# A minibinder against a bS18 acetyltransferase

A tryptophan on one of the target's strands lay at the heart of this site, offering a broad aromatic surface with acidic residues and loops around it. The target was ribosomal protein bS18-alanine N-acetyltransferase, possibly just one domain of it, from an unclassified member of candidate division Zixibacteria. The binder was a 64-residue minibinder with two helices joined by a loop.

Target sequence: MPDLVEKLTIKNMQPEDVDEVVAIEKQSFSDPWSKENFLAELDLPFSWVWVAKIKNQLTGYCCCWEIEGELQIANLAVHPKFRNQELGRKILQEILNRACQRKVKKVTLEVRESNQFGLKLYYAFGFTEIGRRKRYYQKPVEDGLILAKILE

Starting binder sequence: MSLNNKEKERIREKIEKAMVALMRAYAAVIGGHRDSKFPLSKEEVEELQKIFIKIYKFLLKLLE

This is the structural model for those sequences.
């Protein structure tokens, strides 16, 4: 049986993808980005806005901001149907590959302290905790962790 | 007559610094709208996003 993850393609998000992205976003976050938020990112040269697809099925997406040699992973999500199939790992690997190619020095992100799956993923890629924002997230209220990876 | 090369480079440098500051403000505002301590509504964040994009594109045009 072929491994569907091996057929994953990652490409620039198009306006036609946004409705499906918003549907996943609403399932993934208690305070989701709006359609207008995603559409606006498509117009910004410093924003990396990608979708991950297996054939024509959207399985995940990300938005990152590259500013003065630093990259912030602002949004990273995998469709619930495809979680636990290493898609998040593949998207993150592609983010880091592009970051190295562009000579980014530091990658940062913020994550709920209770997000065990995300934390395990980020720590496996060499991210470390560099800070904490108390009561950063809502619904439920909890601290956000600030993670960073230095690229040299 | 026209601006000399040193004056043009000085102006370009100032525009580039302004663009970086704008991008950082954008990232703080859009990244922070989920924060309970950030007081903007979703509508205000969307409006501010449009304003940032308009200013950013204008400044980018001035560089090329």
């Amino acid at each position: 049986m072929p491994d569907l993850v091996e057929k994953l393609t990652i490409k620039n998000m198009q306006p036609e993808d946004v409705d499906e992205v918003v549907a996943i976003e609403k399932q993934s976050f208690s305070d989701p980005w709006s359609k207008e938020n995603f559409l606006a990112e498509l117009d910004l040269p410093f924003s990396w806005v990608w979708v991950a697809k297996i054939k024509n099925q959207l399985t995940g997406y990300c938005c990152c901001w590259e500013i003065e040699g630093e990259l912030q992973i602002a949004n990273l999500a995998v469709h619930p149907k495809f979680r636990n199939q290493e898609l998040g790992r593949k998207i993150l690997q592609e983010i880091l590959n592009r970051a190295c190619q562009r000579k980014v020095k530091k990658v940062t992100l913020e994550v709920r302290e209770s997000n065990q799956f995300g934390l395990k993923l980020y720590y496996a890629f060499g991210f470390t905790e560099i800070g904490r924002r108390k009561r950063y997230y809502q619904k439920p209220v909890e601290d956000g962790l600030i993670l960073a990876k230095i690229l040299e | 007559m026209s601006l000399n090369n040193k004056e043009k480079e000085r102006i370009r440098e100032k525009i580039e610094k302004a663009m970086v500051a704008l991008m950082r403000a954008y990232a703080a505002v859009i990244g922070g709208h989920r924060d309970s301590k950030f007081p903007l509504s979703k509508e205000e964040v969307e409006e501010l996003q449009k304003i940032f994009i308009k200013i950013y594109k204008f400044l980018l045009k001035l560089l090329e």

Nothing was measured in a lab: the structures were predicted, and each effect was judged by computation from the modelled interface.

At the start, the binder's helix 1 crossed that tryptophan, Trp65, while helix 2 ran along the target from Ser34 to Phe46. Each step edited the best design so far and was compared with it.

## Helix 1 and the surface around Trp65

Step 1 made p.Tyr26Lys and p.Gly32Asp, both in helix 1, and computed binding went down. Tyr26 had hydrogen-bonded to the target's Glu41 and nestled against Leu44, Phe46 and Trp65. Lysine only grazed Trp65, Asp32 found no lasting partner, and the binder sat differently. A flexible, charged chain was probably a poor substitute for a ring on this largely nonpolar patch. Both edits were dropped.

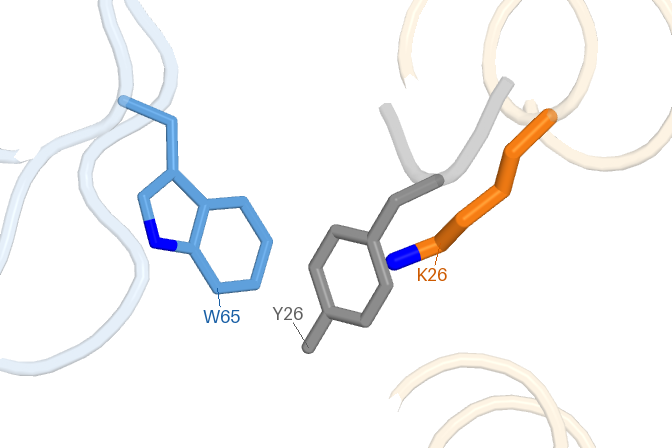
The p.Tyr26Lys edit near the target's Trp65, with the old binder laid onto the new pose; the old side chain is gray, the new one orange and the target blue. Only one of the repeated predictions is pictured each time, with dashes for its possible hydrogen bonds; the text goes by what most predictions agree on, which may be fewer bonds.

Step 2 tried p.Arg24Glu and p.Ala27Ile in helix 1; computed binding fell, and neither was kept. Arg24 had leaned on the target's Ile67 and formed a salt bridge with Glu68. Glutamate lost that bridge and brought a negative charge toward an acidic residue, a plausible cost. Ile27 kept alanine's contact with the target's Trp65 and added Ile67, without rescuing the pair.

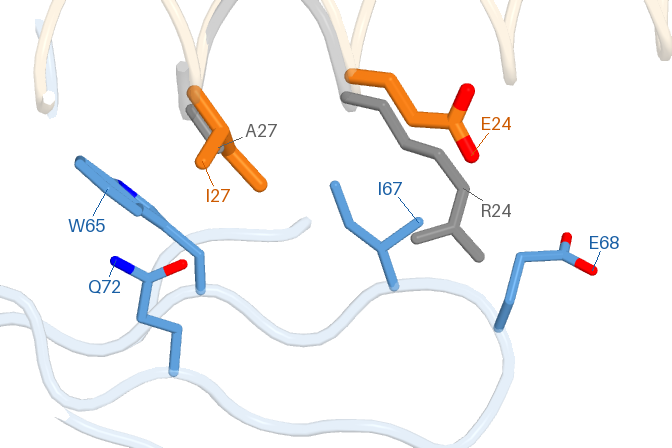
The p.Ala27Ile and p.Arg24Glu edits with the target's Trp65, Ile67, Glu68 and Gln72.

In step 3, p.Asn4Asp in helix 1 and p.Leu48Ala in helix 2 left computed binding about level. Neither position engaged the target before or after. Elsewhere, the binder's Asp35 traded the target's Tyr136 for Ser30 and Arg112 while nearing the like-charged Asp31, with no evident net benefit. The starting design stayed in place.

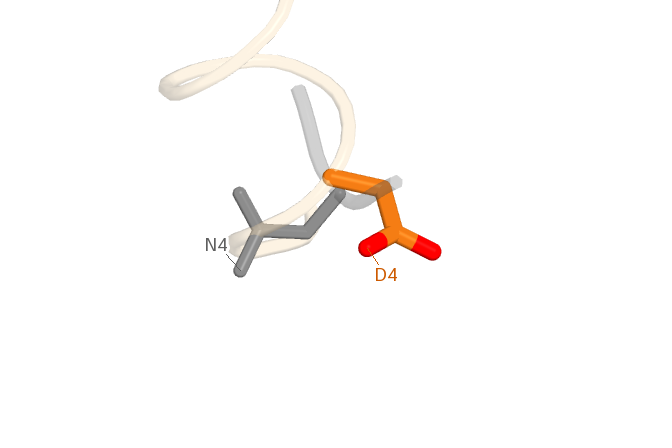
The p.Asn4Asp edit, with no target residue close enough to draw.

## The end of helix 1 and the target's aromatic loops

Step 4 combined p.Asp35His at the end of helix 1 with p.Lys57Phe in helix 2, and computed binding went up. Asp35 had rested on the target's Tyr136; histidine also reached Tyr137 and made backbone-to-backbone hydrogen bonds with Tyr137 and Gln138. Phe57 gave up lysine's salt bridge to the target's Asp43 and lay against Pro45. Both new rings met ring-shaped partners, so either could have helped. This became the best design so far.

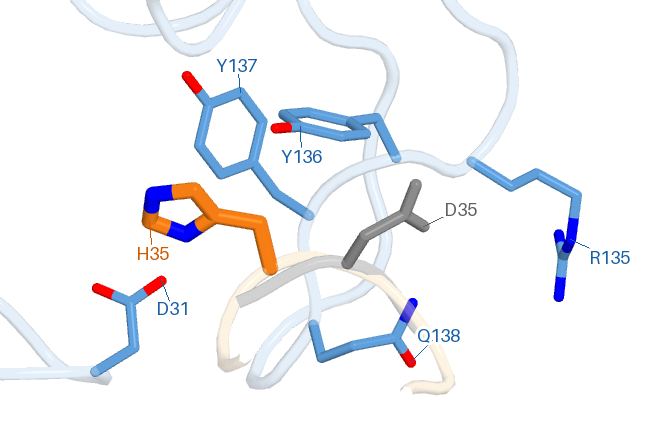
The p.Asp35His edit with the target's Asp31, Arg135, Tyr136, Tyr137 and Gln138.

Step 5 brought p.Ile30Met and p.His33Phe in helix 1 and p.Val45Ile in helix 2. Computed binding rose, and all three were carried forward. Where Ile30 had met only the target's Trp65, the longer methionine also reached Trp33 and Asn37, with a backbone hydrogen bond to Trp33. Phe33 settled against that same tryptophan, whereas histidine had just brushed Asn37. Position 45 remained marginal. Covering the target's Trp33 was a likely source of the gain.

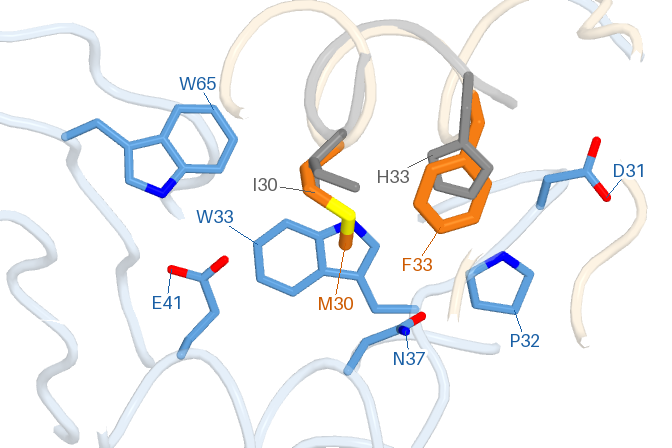
The p.Ile30Met and p.His33Phe edits among target residues including Trp33, Asn37 and Trp65.

With p.Ala27Leu and p.Arg34Lys, both in helix 1, step 6 sent computed binding sharply down. Arg34 had formed a salt bridge with the target's Glu25, hydrogen-bonded to the backbone of Ala74, and lain against Phe29, Trp33 and Asn75. Lysine kept the charge but made only glancing contacts, suggesting that arginine's reach and flat guanidinium group mattered. Leu27 added the target's Ile67, though its bulk may also have disturbed the fit. Both were discarded.

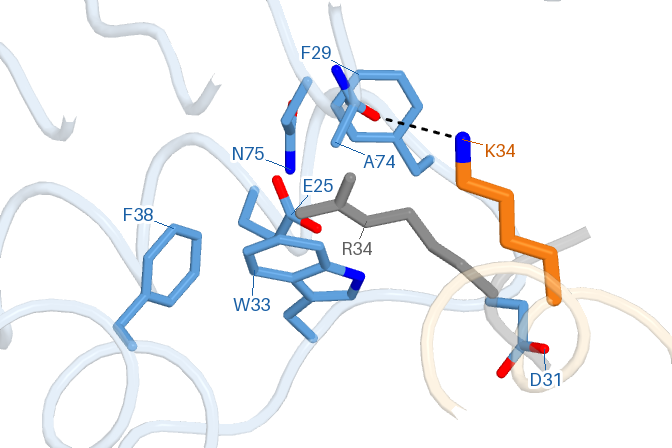
The p.Arg34Lys edit with target residues including Glu25, Phe29, Trp33, Ala74 and Asn75.

## Along helix 1, from the target's Phe46 to Tyr137

Step 7 paired p.Met23Trp in helix 1 with p.Ser36His in the loop, and computed binding dropped steeply. Met23 had lain against the target's Phe46 and Ile67; tryptophan kept these and added Trp65. His36 touched the target's Tyr136, as serine had. The binder's Phe52 lost the target's Leu44, hinting that the large ring displaced its neighbours, but the contacts did not explain so big a drop. Neither edit was kept.

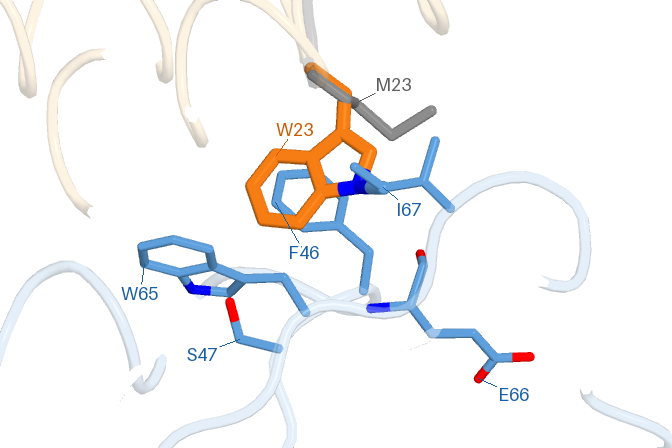
The p.Met23Trp edit with the target's Phe46, Ser47, Trp65, Glu66 and Ile67.

Step 8 applied p.Met30Ile and p.His35Phe to helix 1, and computed binding declined. Back as isoleucine, residue 30 held the target's Trp65 but let go of Trp33 and Asn37. Phe35 stayed against the target's tyrosines, yet lost Phe29 and the backbone hydrogen bond with Gln138. Either loss could have been responsible, and both edits were set aside.

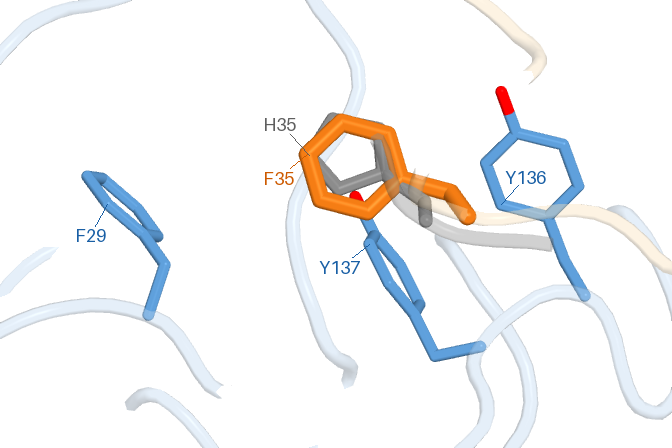
The p.His35Phe edit with the target's Phe29, Tyr136 and Tyr137.

In step 9, p.Met23Ile and p.Arg34Asn in helix 1 lowered computed binding. Ile23 retained methionine's partners, the target's Phe46 and Ile67. The short, neutral Asn34 kept none of arginine's, including the salt bridge to Glu25, and the binder's Met30 and His35 also shed contacts. As in step 6, this suggested that Arg34 steadied this end of the helix. The pair was rejected.

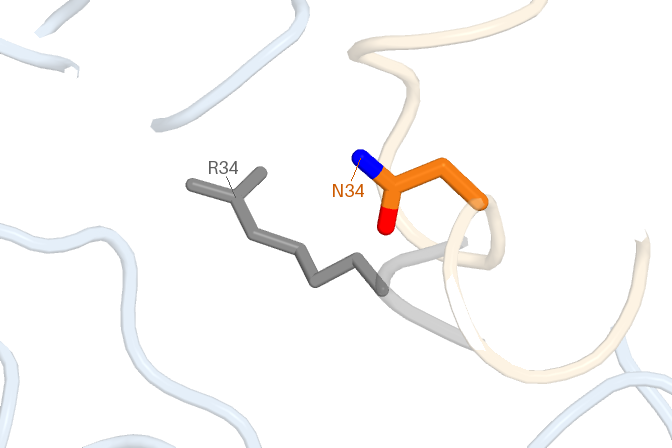
The p.Arg34Asn edit, with the old binder laid onto the new pose and no target residue close enough to draw.

Step 10 tested p.Val20Lys and p.Met23Trp in helix 1; computed binding went down a long way, and neither was retained. Lys20 lay against the target's Glu68 as valine had, forming no salt bridge despite the opposite charges. Trp23 again added the target's Trp65, while the binder's Arg24 lost Ile67 and Met30 lost its hydrogen bond. Two large falls sharing Trp23 suggested that it was too bulky here, though it was never tried alone.

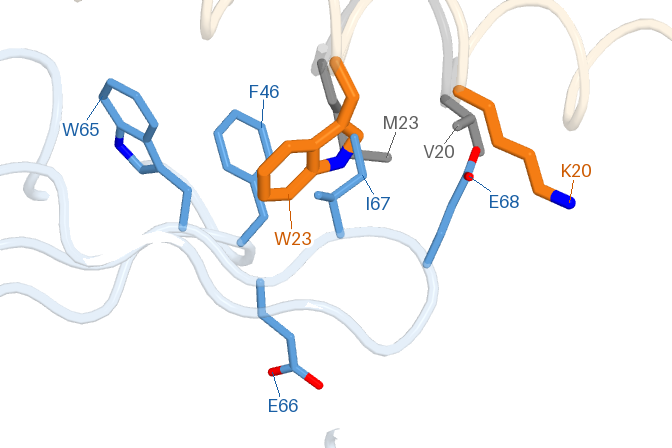
The p.Met23Trp and p.Val20Lys edits with the target's Phe46, Trp65, Glu66, Ile67 and Glu68.

Step 11 made p.His35Asp in helix 1 and p.Lys37Pro in the loop, and computed binding slipped down by a clear margin. Aspartate held on to the target's Tyr136 alone, giving up Phe29, Tyr137 and the backbone bond with Gln138. Proline lost lysine's faint touch on Gln138 and may have constrained the loop. The result was consistent with histidine having contributed in step 4, and both edits were dropped.

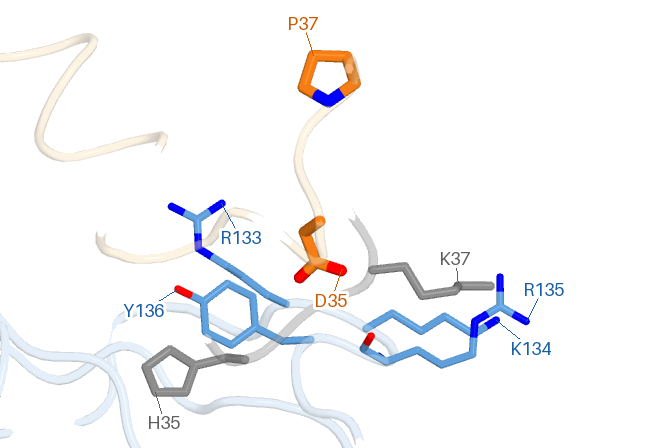
The p.His35Asp and p.Lys37Pro edits beside the target's Arg133 to Tyr136, with the old binder laid onto the new pose.

## The target's Ser34 to Phe46 stretch

Step 12 combined p.Lys37Glu in the loop with p.Gln49His and p.Tyr56Trp in helix 2. Computed binding plunged, and none was kept. Gln49 had hydrogen-bonded to both the side chain and the backbone of the target's Asn37; histidine only rested on Ala40. Trp56 kept tyrosine's partners, the target's Pro45 and Phe46, and residue 37 stayed peripheral. Losing the glutamine's flexible amide was the most visible likely cost, along with the binder's Met30 leaving Trp33.

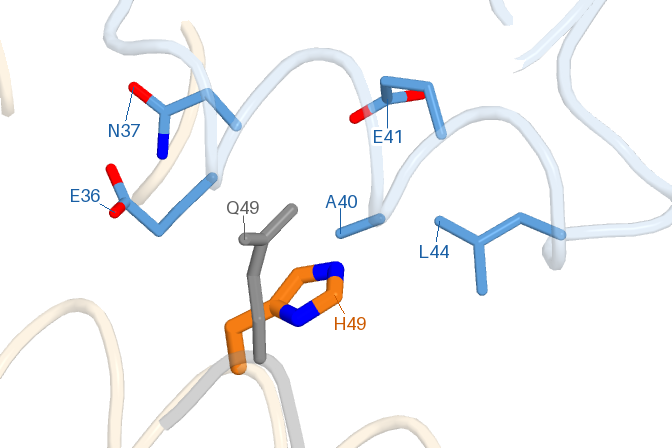
The p.Gln49His edit with the target's Glu36, Asn37, Ala40, Glu41 and Leu44.

In step 13, p.Tyr26Phe and p.Phe33His in helix 1 drove computed binding far down. Phe26 still sat against the target's Leu44 and Phe46, but without a hydroxyl it could not hydrogen-bond to Glu41. His33 withdrew from the target's Trp33, and the binder's Met30 lost its hydrogen bond there. Both a polar anchor and a nonpolar contact had gone, so the cause remained open. Neither edit went forward.

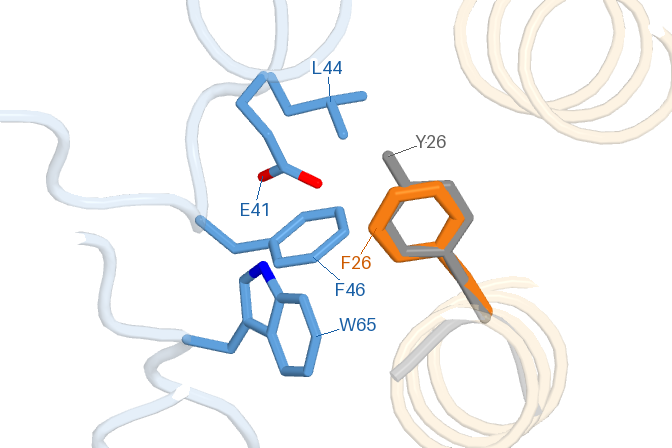
The p.Tyr26Phe edit with the target's Glu41, Leu44, Phe46 and Trp65.

Step 14 placed p.Lys42Asn and p.Glu46His in helix 2, and computed binding hardly moved. Unlike the loosely engaged lysine, Asn42 met the target's Ser34 and hydrogen-bonded with Pro32 and Asn37. His46 removed a like-charge approach to the target's Glu36 but forfeited a hydrogen bond to Ser34, and helix 1 lost some contacts. Gains and losses may have cancelled, and the edits were not adopted.

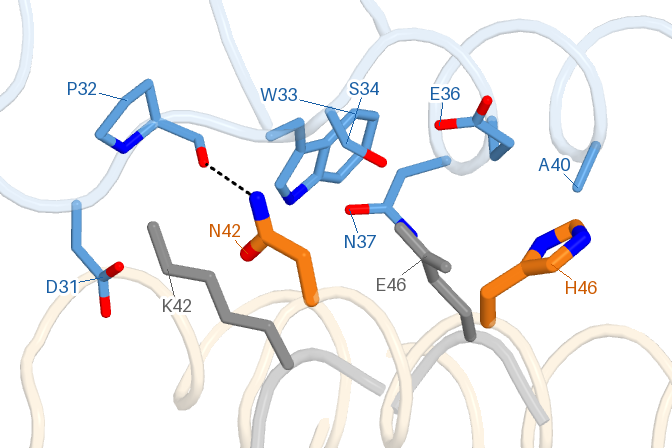
The p.Glu46His and p.Lys42Asn edits with target residues including Pro32, Ser34, Glu36 and Asn37.

## The binder's loop and its flanking helices

Step 15 introduced p.Ser36Gly in the loop and p.Leu60Glu in helix 2, and computed binding went up. Glycine exchanged serine's contact with the target's Tyr136 for slight touches on Asp31 and Gln138. Glu60 just skimmed the target's Pro45, where leucine had no partner. These contacts explained little, though glycine's flexibility may have helped helix 2 settle: Lys42 gained the target's Ser34, and Glu46 escaped the like-charge approach to Glu36. This became the best design so far.

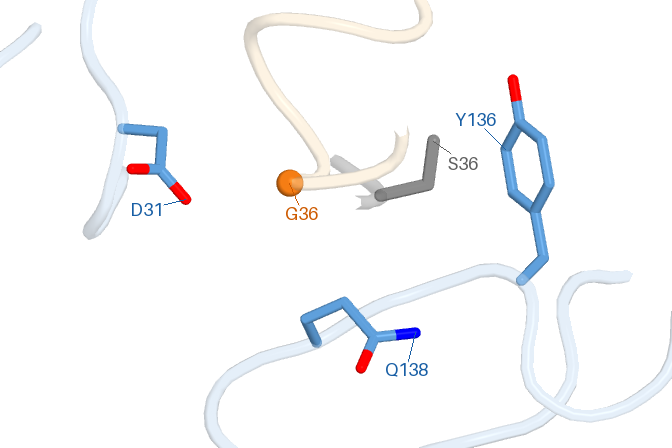
The p.Ser36Gly edit with the target's Asp31, Tyr136 and Gln138.

Step 16 joined p.Tyr26Phe in helix 1 to p.Tyr56Leu in helix 2, and computed binding fell heavily. Phe26 again kept its nonpolar contacts while losing the hydrogen bond to the target's Glu41. The smaller Leu56 held the target's Phe46 but not Pro45, which the binder's Phe57 also left. Together with step 13, this pointed to the Tyr26 hydroxyl, without isolating it. Both edits were discarded.

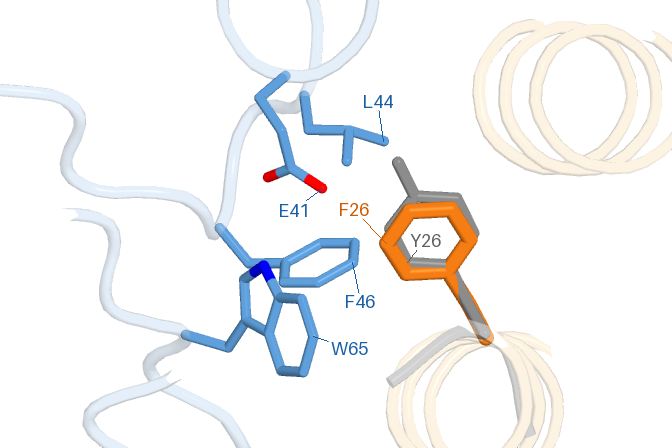
The p.Tyr26Phe edit beside the target's Glu41, Leu44, Phe46 and Trp65.

Step 17 made p.Val20Ala, p.Met23Asp and p.His35Phe in helix 1; computed binding went steeply down, and none was retained. Ala20 still touched the target's Glu68. Asp23 kept methionine's neighbours, but a carboxylate against the target's Phe46 and Ile67 was probably costly to strip of water. Phe35 gained the target's Phe29 yet, as in step 8, lacked the backbone bond with Gln138.

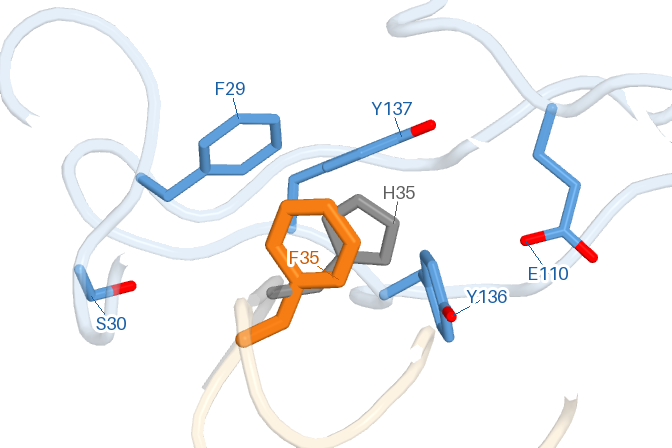
The p.His35Phe edit with the target's Phe29, Ser30, Glu110, Tyr136 and Tyr137.

In step 18, p.Phe38Leu in the loop and p.Lys42Gln in helix 2 left computed binding essentially unchanged. Residue 38 stayed clear of the target. Gln42 kept lysine's contact with the target's Ser34 and added hydrogen bonds to Ser34 and Asn37. As in step 14, extra bonds here brought no evident gain, perhaps because they merely replaced bonds to water. The edits were not taken up.

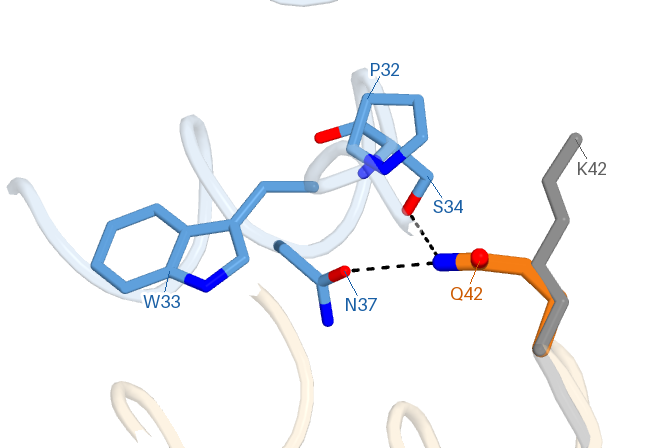
The p.Lys42Gln edit with the target's Pro32, Trp33, Ser34 and Asn37.

Step 19 tried p.Met23Gly in helix 1 and p.Ile53Val in helix 2, and computed binding dropped a great deal. Glycine scarcely reached the target's Phe46 and Ile67, probably leaving a gap, and it tends to destabilize helices. Val53 kept the target's Leu44 but swapped Ala40 for Asp43. Both edits trimmed nonpolar side chains, and both were dropped.

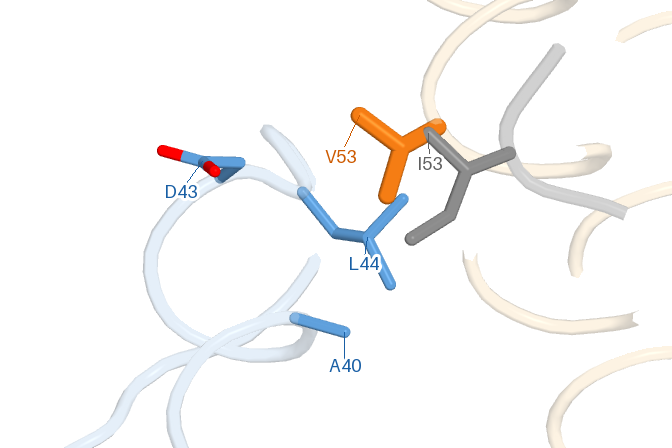
The p.Ile53Val edit with the target's Ala40, Asp43 and Leu44.

## The whole interface

The best design overall came from step 15, with computed binding far above the start and a confidently predicted interface. It carried p.Ile30Met, p.His33Phe, p.Asp35His, p.Ser36Gly, p.Val45Ile, p.Lys57Phe and p.Leu60Glu.

Final binder sequence: MSLNNKEKERIREKIEKAMVALMRAYAAVMGGFRHGKFPLSKEEIEELQKIFIKIYFFLEKLLE

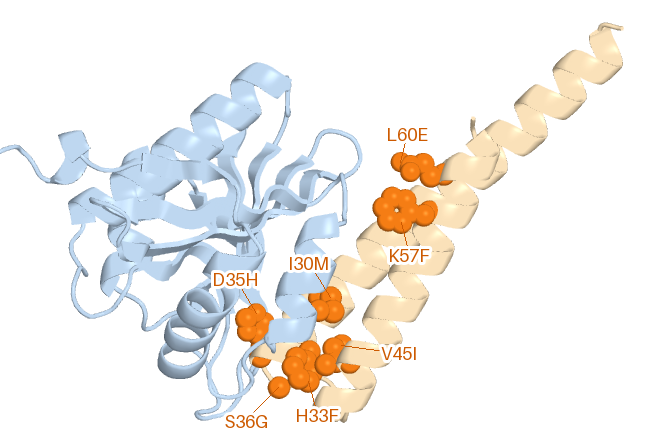
The final complex, with the target in pale blue, the binder in pale orange and the side chains that differ from the start as orange spheres.

Because edits always came in groups, the preferences at single positions were inferences. On the target's nonpolar patch of Leu44, Phe46, Trp65 and Ile67, the predictions favored a close fit from the binder: methionine at 23, a small alanine at 27, and tyrosine at 26, whose hydroxyl reached Glu41. Methionine at 30 spanned the target's Trp65 and Trp33. Around the patch, they favored arginine at 24 and 34 for the target's Glu68 and Glu25, histidine at 35 against the Tyr136 to Gln138 loop, and a flexible glycine at 36.

On helix 2, the predictions favored glutamine at 49 for the target's Asn37, isoleucine at 53 for Ala40 and Leu44, and tyrosine at 56 and phenylalanine at 57 over Pro45. Binder positions 4, 38, 42, 46 and 48 appeared tolerant. The changes to avoid, on these predictions, were bulk, charge or a gap at 23, loss of the hydroxyl at 26, an acid at 24, and replacement of Arg34, even by lysine.